# Reading an antibody interface on FitB, variant by variant

The surface this antibody covers on FitB, a probable ribonuclease from Micrococcales, is part helix and part loop. It mixes hydrophobic side chains with charged groups and histidines.

The target sequence, which may be one domain of the protein: MSASGLLLDSDVLAEIRKATPDPKVVAFLRRRAYKHLYISVLSVGELKGLYPYPETDRWIAELLDRFADHIINVDARVSLEWTGRSAPRGIHSHGRKDAEPLPTAALEGLMAASAQAHDLEIVSSKAEVYRSWGVPAVNPWIED

The starting antibody Fv: VH: QVQLQESGPGLVKPSETLSLTCTVSGFSINLYWLHWVRQAPGKGLEWLGVINSVVGEFYNTPFTSRLTISVDTSKNQFSLKLSSVTAADTAVYYCARGSVSTIDHWGQGTLVTVSS VL: EIVLTQSPDFQSVTPKEKVTITCRASQSVRSFLHWYQQKPDQSPKLLIKHASTLVSGIPSRFSGSGSGTDFTLTINSLEAEDAATYYCQQSNSYPYTFGQGTKLEIK

The two are predicted to dock like this:
């Protein structure tokens, strides 16, 4: 109960866009509706890339309007929390091997830094990944 | 461009159900927070409840047994039903649209009088 | 339930004067406190969101401040068209609540 709100990851945003979202995700958000909902500009950019279709632009514009004042930017505060990391602290990387997807790890680090800087809990199917970054996270498809 | 318009009977008899519809234009009501607020004559604003088509509905405590808010996405409408009304329910009723944490657009309001 | 108490209930003011309206919350609402203007026979209009953010199209003579439990709406250099009732409203938690209102009249 220490976090001041929920930071919704792109997979959750894609889910609630559906005509019939997964009931577990909906029930999760309803139980926590008293916490304020936030989204990151990083998720907005990720959704644009994942759904490169003209109708996506309207959806993103409406998303930004609906979450006005609840959009987390990557500003100096977030950047200083992130510290340029491409891996969680204490995780030994096998150097810079070919199998390590640097852009994905950097995105996860920036999401974690955004949540940390703003005292938010991440809601994502990748909750275990964000917990490894040291941030509270919950998977709404699994948690009751 | 964003518009909300209340409609429904202006006179309701005690013990009956007050029923109002809000017709919206200029936005899709999907994922917006859709509110009902009322104002008794000469009094302040009273929040009744909210519905979001994904997250569900929340009602102000005194109304939980009497109030139903529902959405018809296909008609771009949402509605209020308040059962077992008394003279204390006489008010101007507003529908309103909100983001996750603000109420930013209001209808013009409609007066409903509860009287024999 | 979070009770919002406004002060004063009523004020008669001279044009071009500075007006201050306060709103005290019964418990912290963080920055989720908003201000509305309602002119006679009109619906409410959002002026200030999140304690201090001026809504687009609202004159710059309006400003808001505060956090936690104590909030202030300020009108610098009151205009005749500012005669209205002003409400604070919190969205920190359900149920949303409004203050009782502050009515401003022009002398």
């Amino acid at each position: 109960m220490s976090a001041s709100g929920l930071l919704l990851d792109s997979d959750v945003l894609a889910e609630i866009r559906k005509a019939t979202p997964d009931p577990k995700v909906v029930a999760f958000l309803r139980r926590r509706a008293y916490k304020h909902l936030y989204i990151s500009v990083l998720s907005v950019g990720e959704l644009k890339g994942l759904y490169p279709y003209p109708e996506t632009d309207r959806w993103i514009a409406e998303l930004l309007d609906r979450f006005a004042d609840h959009i987390i930017n990557v500003d100096a505060r977030v950047s200083l929390e992130w510290t340029g990391r491409s891996a969680p602290r204490g995780i030994h990387s096998h150097g810079r091997k070919d199998a390590e997807p640097l852009p994905t790890a950097a995105l996860e680090g920036l999401m974690a830094a955004s949540a940390q800087a703003h005292d938010l809990e991440i809601v994502s199917s990748k909750a275990e990944v964000y917990r490894s970054w040291g941030v509270p996270a919950v998977n709404p498809w699994i948690e009751d | 461009q964003v518009q909300l318009q209340e409609s429904g009977p202006g006179l309701v008899k005690p013990s009956e159900t007050l029923s109002l519809t809000c017709t919206v234009s200029g936005f899709s009501i999907n994922l917006y927070w859709l509110h009902w607020v009322r104002q008794a004559p000469g009094k302040g604003l009273e929040w009744l409840g909210v519905i979001n088509s994904v997250v569900g509905e929340f009602y102000n405590t005194p109304f939980t047994s009497r109030l139903t808010i529902s959405v018809d996405t296909s008609k771009n409408q949402f509605s209020l039903k308040l059962s077992s009304v008394t003279a204390a329910d006489t008010a101007v009723y507003y529908c309103a649209r909100g983001s996750v944490s603000t109420i930013d657009h209001w209808g013009q309001g409609t007066l409903v009088t509860v009287s024999s | 339930e979070i009770v919002l108490t406004q002060s004063p209930d009523f004020q008669s003011v001279t044009p071009k004067e500075k007006v201050t309206i306060t709103c005290r919350a019964s418990q912290s609402v963080r920055s989720f406190l908003h201000w509305y203007q309602q002119k006679p026979d009109q619906s409410p209009k959002l002026l200030i969101k999140h304690a201090s953010t001026l809504v687009s199209g609202i004159p710059s003579r309006f400003s808001g401040s505060g956090s936690g439990t104590d909030f202030t709406l300020t009108i610098n250099s009151l205009e005749a068209e500012d005669a209205a009732t002003y409400y604070c409203q919190q969205s920190n938690s359900y149920p949303y609540t409004f203050g009782q209102g502050t009515k401003l009249e022009i002398k």

All structures and binding outcomes here come from computation, and none has been measured. Residues are numbered sequentially along each chain. Each variant is compared with its parent, the best design up to that point, and its mutations carry forward only where stated.

## 1. Light-chain F32->N

Q: Light-chain F32 rests against target H36 and H70. What happens with asparagine there?

A: Predicted affinity decreases sharply, and no reliable bound arrangement emerges. A small polar amide probably cannot replace the broad ring against the histidines.

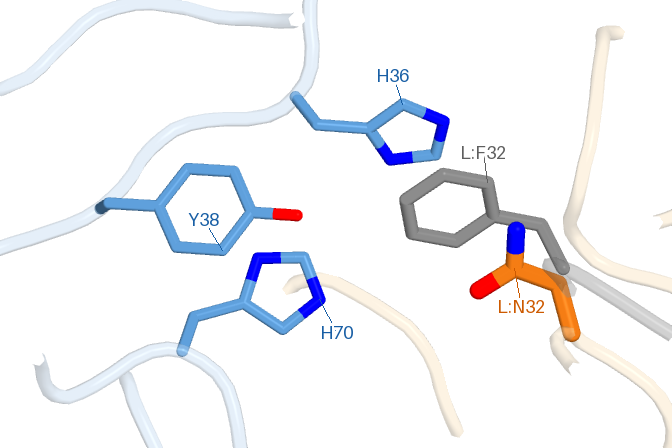
Light-chain F32->N, with the old side chain in gray, the new one in orange, and target H36, Y38 and H70 in blue. Only one of the repeated predictions is pictured each time, with dashes for its possible hydrogen bonds; the text follows the consensus of the predictions, so the two can differ.

## 2. Light-chain S91->G

Q: Light-chain S91 hydrogen-bonds to target H36 through its backbone. How does glycine compare?

A: The variant ranks lower, and its placement is uncertain. Glycine retains the backbone atoms, but its flexibility may loosen the loop that presents them.

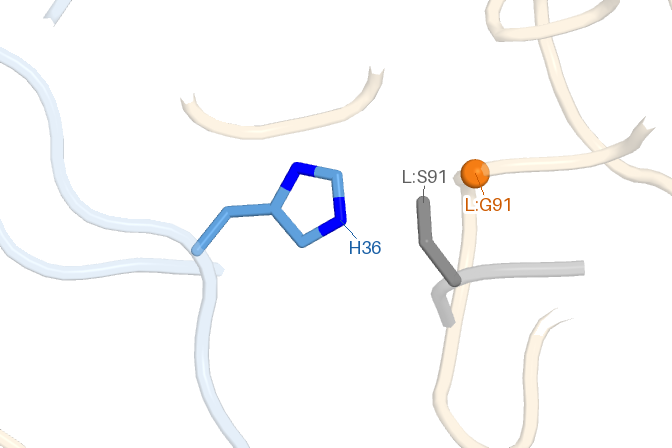
Light-chain S91->G beside target H36.

## 3. Heavy-chain N30->D

Q: Heavy-chain N30 only grazes target R66. What does a negative charge do here?

A: It is predicted to impair binding. The complex has no dependable geometry, and the faint original contact does not explain the loss.

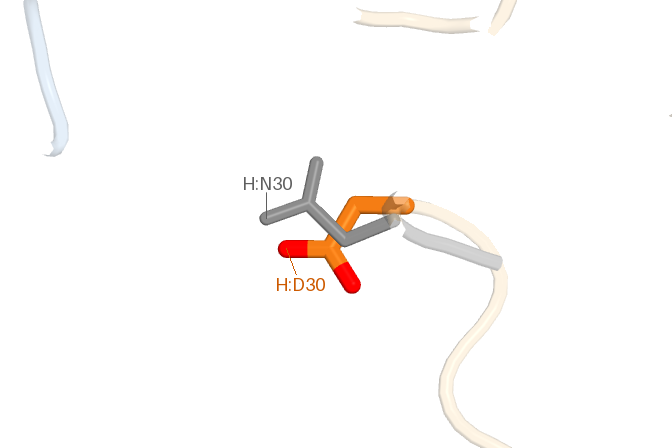
Heavy-chain N30->D, with no target residue near enough to draw.

## 4. Heavy-chain S99->T

Q: Heavy-chain S99, in CDR-H3, lies against target R66. What follows from adding a methyl group?

A: Predicted affinity increases greatly, and this variant becomes the parent. Threonine still meets target R66, while heavy-chain V54 gains contact with target L29. The branched side chain may steady the loop while preserving a small size and a hydroxyl.

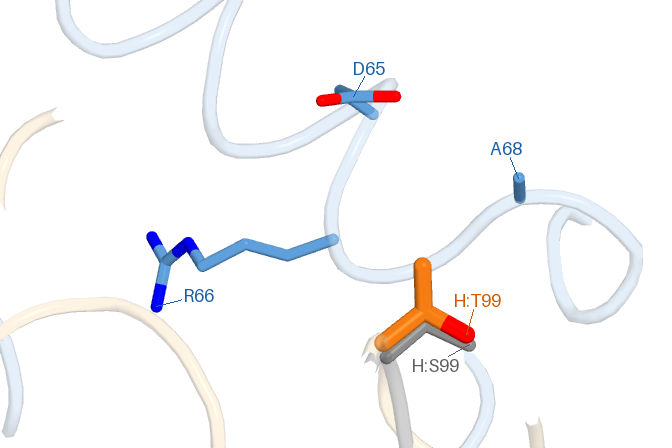
Heavy-chain S99->T with target D65, R66 and A68.

## 5. Heavy-chain S101->T

Q: Heavy-chain S101 touches target H70 and hydrogen-bonds to it. How does the same substitution fare here?

A: It ranks far lower, without a well-defined binding position. The extra methyl may be hard to accommodate in this particular parent, though the contacts do not establish why.

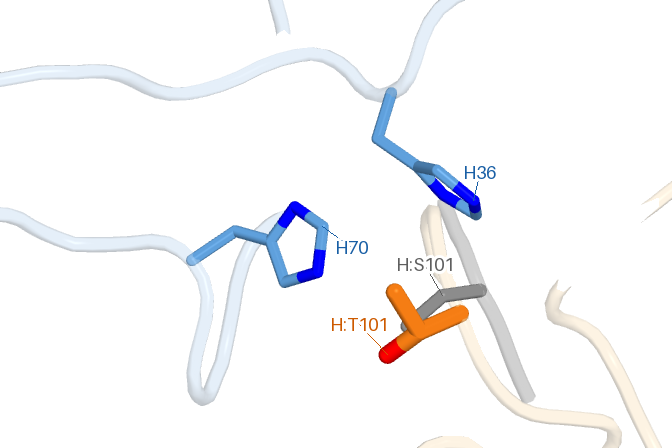
Heavy-chain S101->T near target H36 and H70.

## 6. Heavy-chain R97->Q

Q: Heavy-chain R97, in CDR-H3, forms a salt bridge with target D65. What is the effect of glutamine?

A: The mutation is predicted to diminish binding severely, and the antibody cannot be placed with confidence. Glutamine is shorter and neutral, so loss of the charge pairing is the likely cause.

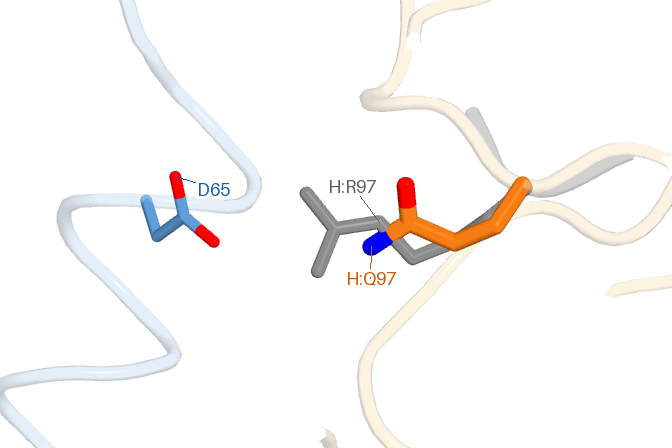
Heavy-chain R97->Q, overlaid on the parent's pose, with target D65.

## 7. Heavy-chain R97->H and light-chain F32->I

Q: Heavy-chain R97 pairs with target D65, and light-chain F32 leans on target H36 and H70. What if both change?

A: The pair is far inferior by the score and yields no trustworthy structure. Histidine is mostly uncharged and isoleucine lacks a flat ring, so either mutation, or both, could be responsible.

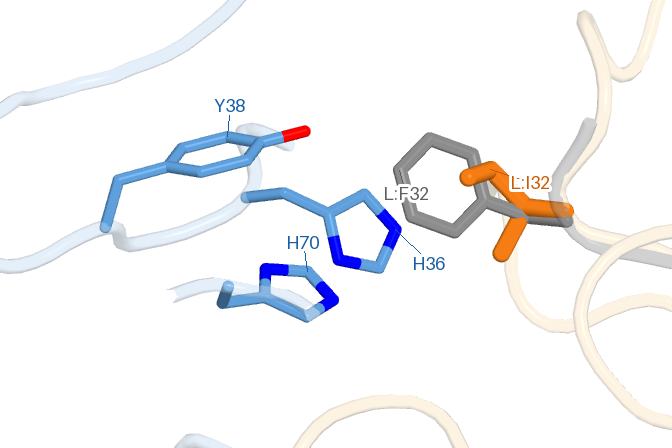
Light-chain F32->I, overlaid on the parent's pose, with target H36, Y38 and H70.

## 8. Heavy-chain V100->W

Q: Heavy-chain V100 nestles among target L37, F67 and H70, and its backbone hydrogen-bonds to that of target R66. How does tryptophan do?

A: Predicted affinity decreases steeply, leaving the binding mode unresolved. The large indole probably overfills a space that suits valine.

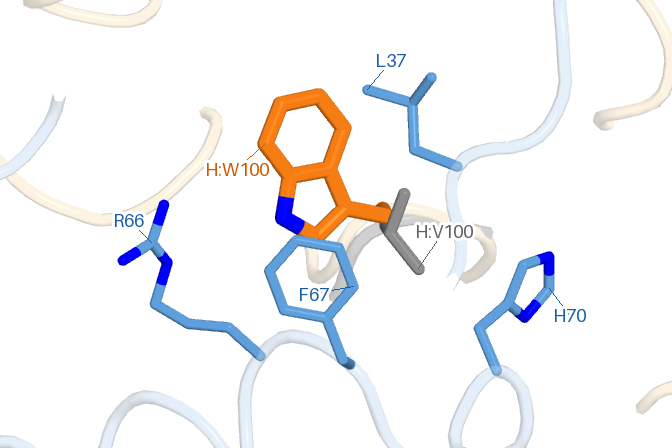
Heavy-chain V100->W among target L37, R66, F67 and H70.

## 9. Heavy-chain T99->E

Q: Heavy-chain T99 contacts the positively charged target R66. What does glutamate bring?

A: The variant ranks far below the parent, with no convincing docked arrangement. Glutamate may be too long for the spot, and nearby target D65 could repel it. A neighbouring arginine does not guarantee a salt bridge.

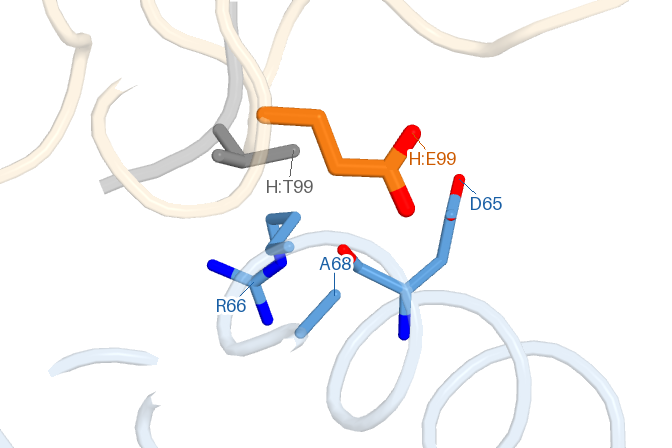
Heavy-chain T99->E, overlaid on the parent's pose, with target D65, R66 and A68.

## 10. Heavy-chain L31->G

Q: Heavy-chain L31, in CDR-H1, presses against target R66. What happens when its side chain is removed?

A: The mutation is predicted to improve binding and joins the parent. Glycine hardly reaches target R66. Heavy-chain S28 also loses its backbone hydrogen bond to target E62, and heavy-chain V54 loses contact with target L29. These losses do not explain the gain, but glycine may relieve crowding or allow a more comfortable loop shape.

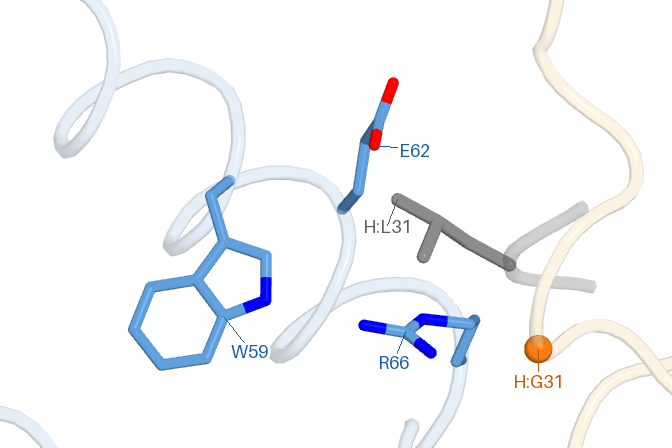
Heavy-chain L31->G with target W59, E62 and R66.

## 11. Heavy-chain T99->Y

Q: Heavy-chain T99 still sits against target R66. How does an aromatic ring compare?

A: Tyrosine is predicted to impair binding heavily, and the antibody's position becomes unclear. Together with the glutamate result, this suggests that the site has room only for a compact side chain.

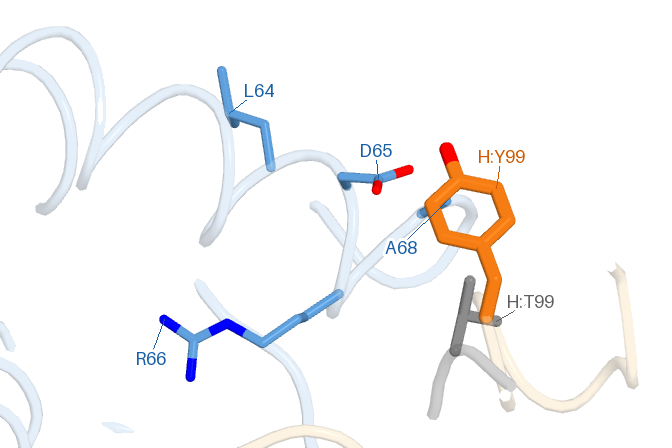
Heavy-chain T99->Y, overlaid on the parent's pose, with target L64, D65, R66 and A68.

## 12. Heavy-chain V54->I

Q: Heavy-chain V54, in CDR-H2, touches target I16 and makes a backbone hydrogen bond to target R30. What does one more carbon do?

A: The variant is superior by the score and becomes the parent. Isoleucine keeps the contact with target I16, and its longer reach plausibly fills this hydrophobic patch more snugly.

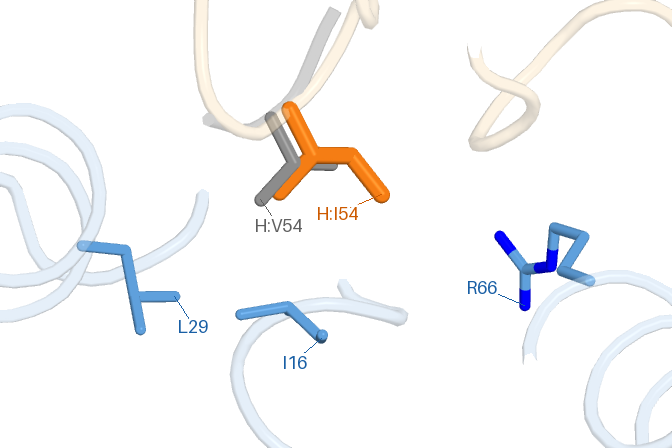
Heavy-chain V54->I with target I16, L29 and R66.

## 13. Heavy-chain G31->H

Q: Heavy-chain G31 just brushes target R66. What changes with histidine?

A: Predicted affinity decreases substantially. Histidine hydrogen-bonds to target E62, lies against target R66 and makes a backbone hydrogen bond to it. The antibody also shifts: heavy-chain Y32 picks up target E62, while light-chain Y94 leaves target Y34. The new local contacts may come at the expense of the overall fit.

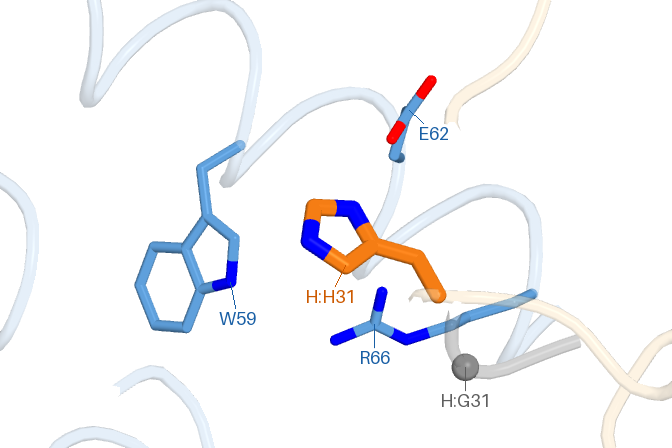
Heavy-chain G31->H near target W59, E62 and R66.

## 14. Heavy-chain V100->P

Q: Heavy-chain V100 contacts target L37, F67 and H70 and shares a backbone hydrogen bond with target R66. How does proline fare?

A: Predicted affinity is essentially unchanged, so the parent keeps valine. Proline retains target F67 and H70 but loses target L37 and the hydrogen bond. Heavy-chain W33 now reaches target L37, and heavy-chain T99 meets target A68. Meanwhile, light-chain R30 and N92 lose hydrogen bonds to target S4 and H36, respectively, and light-chain F32 parts from target H70. Gains and losses seem to balance around another compact, nonpolar residue.

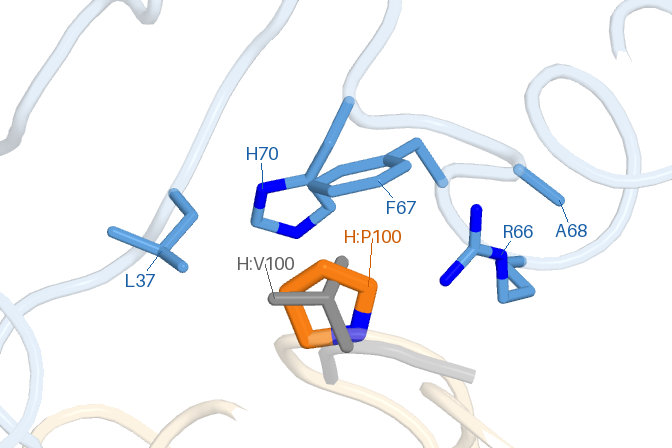
Heavy-chain V100->P among target L37, R66, F67, A68 and H70.

## 15. Heavy-chain F58->I and S101->T

Q: In this parent, heavy-chain F58 in CDR-H2 has no consistent target contact, while heavy-chain S101 touches and hydrogen-bonds to target H70. What do the mutations do together?

A: They are predicted to boost binding, and both are kept. Isoleucine settles against target A33 and Y34. Threonine preserves the interactions with target H70 and adds target H36. Heavy-chain W33 gains target L37 and heavy-chain V100 gains target H36, while light-chain R30 and F32 let go of target S4 and H70, respectively.

Heavy-chain S101->T alone ranks far lower in variant 5, so its effect appears to depend on context. That context includes the changes at heavy-chain positions 31 and 54 as well as 58, and neither new mutation can take sole credit.

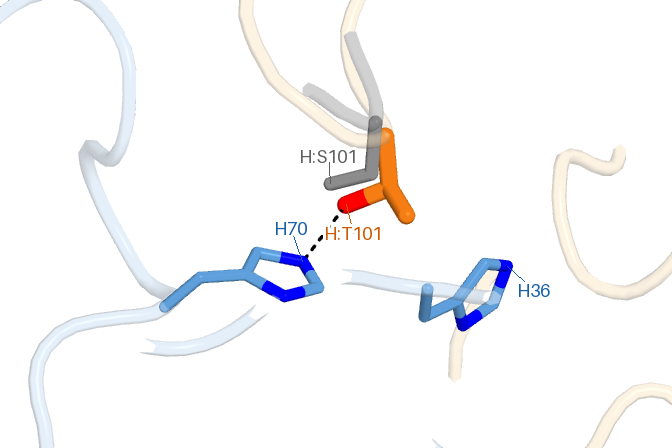
Heavy-chain S101->T beside target H36 and H70.

## 16. Heavy-chain G31->A

Q: Heavy-chain G31 makes only glancing contact with target R66. What does a single methyl do?

A: The variant ranks lower, and glycine stays. Alanine adds packing and a backbone hydrogen bond to target R66, and heavy-chain S28 and Y32 engage target E62. However, heavy-chain W33 loses target L37, and heavy-chain S53 and I54 lose backbone hydrogen bonds to target R30. Leucine, histidine and alanine all trail glycine, suggesting that a side chain here compromises the fit.

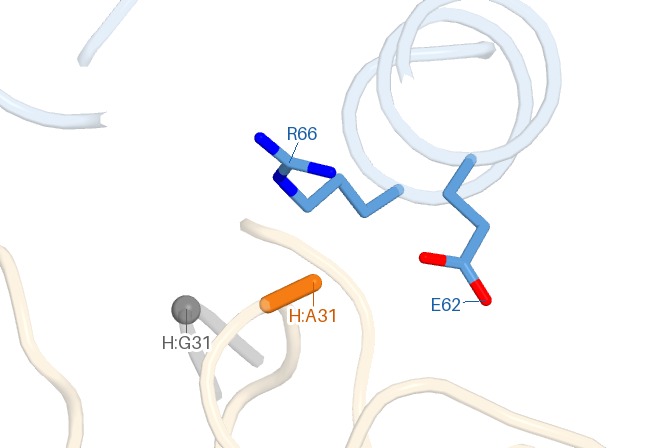
Heavy-chain G31->A with target E62 and R66.

## The resulting design

Variant 15 is the best overall and ranks far higher than the start, with a confidently predicted interface. It carries heavy-chain L31->G, V54->I, F58->I, S99->T and S101->T.

Its sequence: VH: QVQLQESGPGLVKPSETLSLTCTVSGFSINGYWLHWVRQAPGKGLEWLGVINSIVGEIYNTPFTSRLTISVDTSKNQFSLKLSSVTAADTAVYYCARGTVTTIDHWGQGTLVTVSS VL: EIVLTQSPDFQSVTPKEKVTITCRASQSVRSFLHWYQQKPDQSPKLLIKHASTLVSGIPSRFSGSGSGTDFTLTINSLEAEDAATYYCQQSNSYPYTFGQGTKLEIK

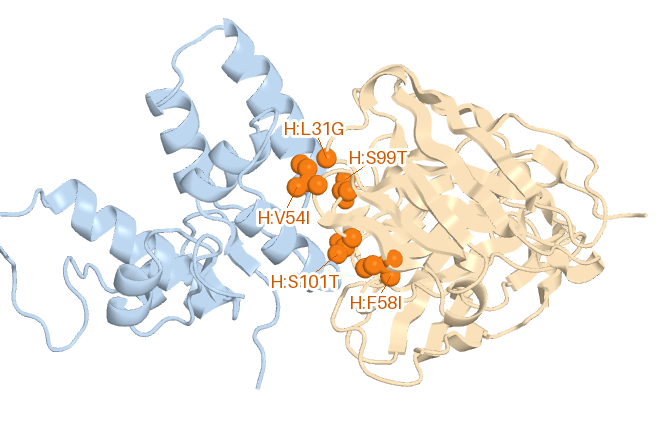
The whole final complex, with the target in pale blue, the antibody in pale orange, and side chains that differ from the start as orange spheres.

## What FitB wants from a binder

The predictions favor a CDR-H3 that pairs a charge with compact side chains. Heavy-chain R97 bridges to target D65, and heavy-chain T99 fits against target R66. Heavy-chain position 100 suits valine or proline against target F67 and H70. Heavy-chain T101 meets target H36 and H70, but is favored only in the later background that includes heavy-chain I58.

Around this core, they favor glycine at heavy-chain position 31 and branched hydrophobic residues in CDR-H2, with heavy-chain I54 on target I16 and heavy-chain I58 on target A33 and Y34. Aromatic light-chain F32 and the backbone of light-chain S91 engage target H36. Heavy-chain Y32 hydrogen-bonds to target D65 and light-chain K49 pairs with target D69, though no variant tests either.

The predictions argue against bulk at heavy-chain positions 99 and 100, acids at heavy-chain positions 30 and 99, glycine at light-chain position 91, and giving up heavy-chain R97 or light-chain F32. They also discourage adding contacts at heavy-chain position 31, where the residue that touches the target least ranks highest.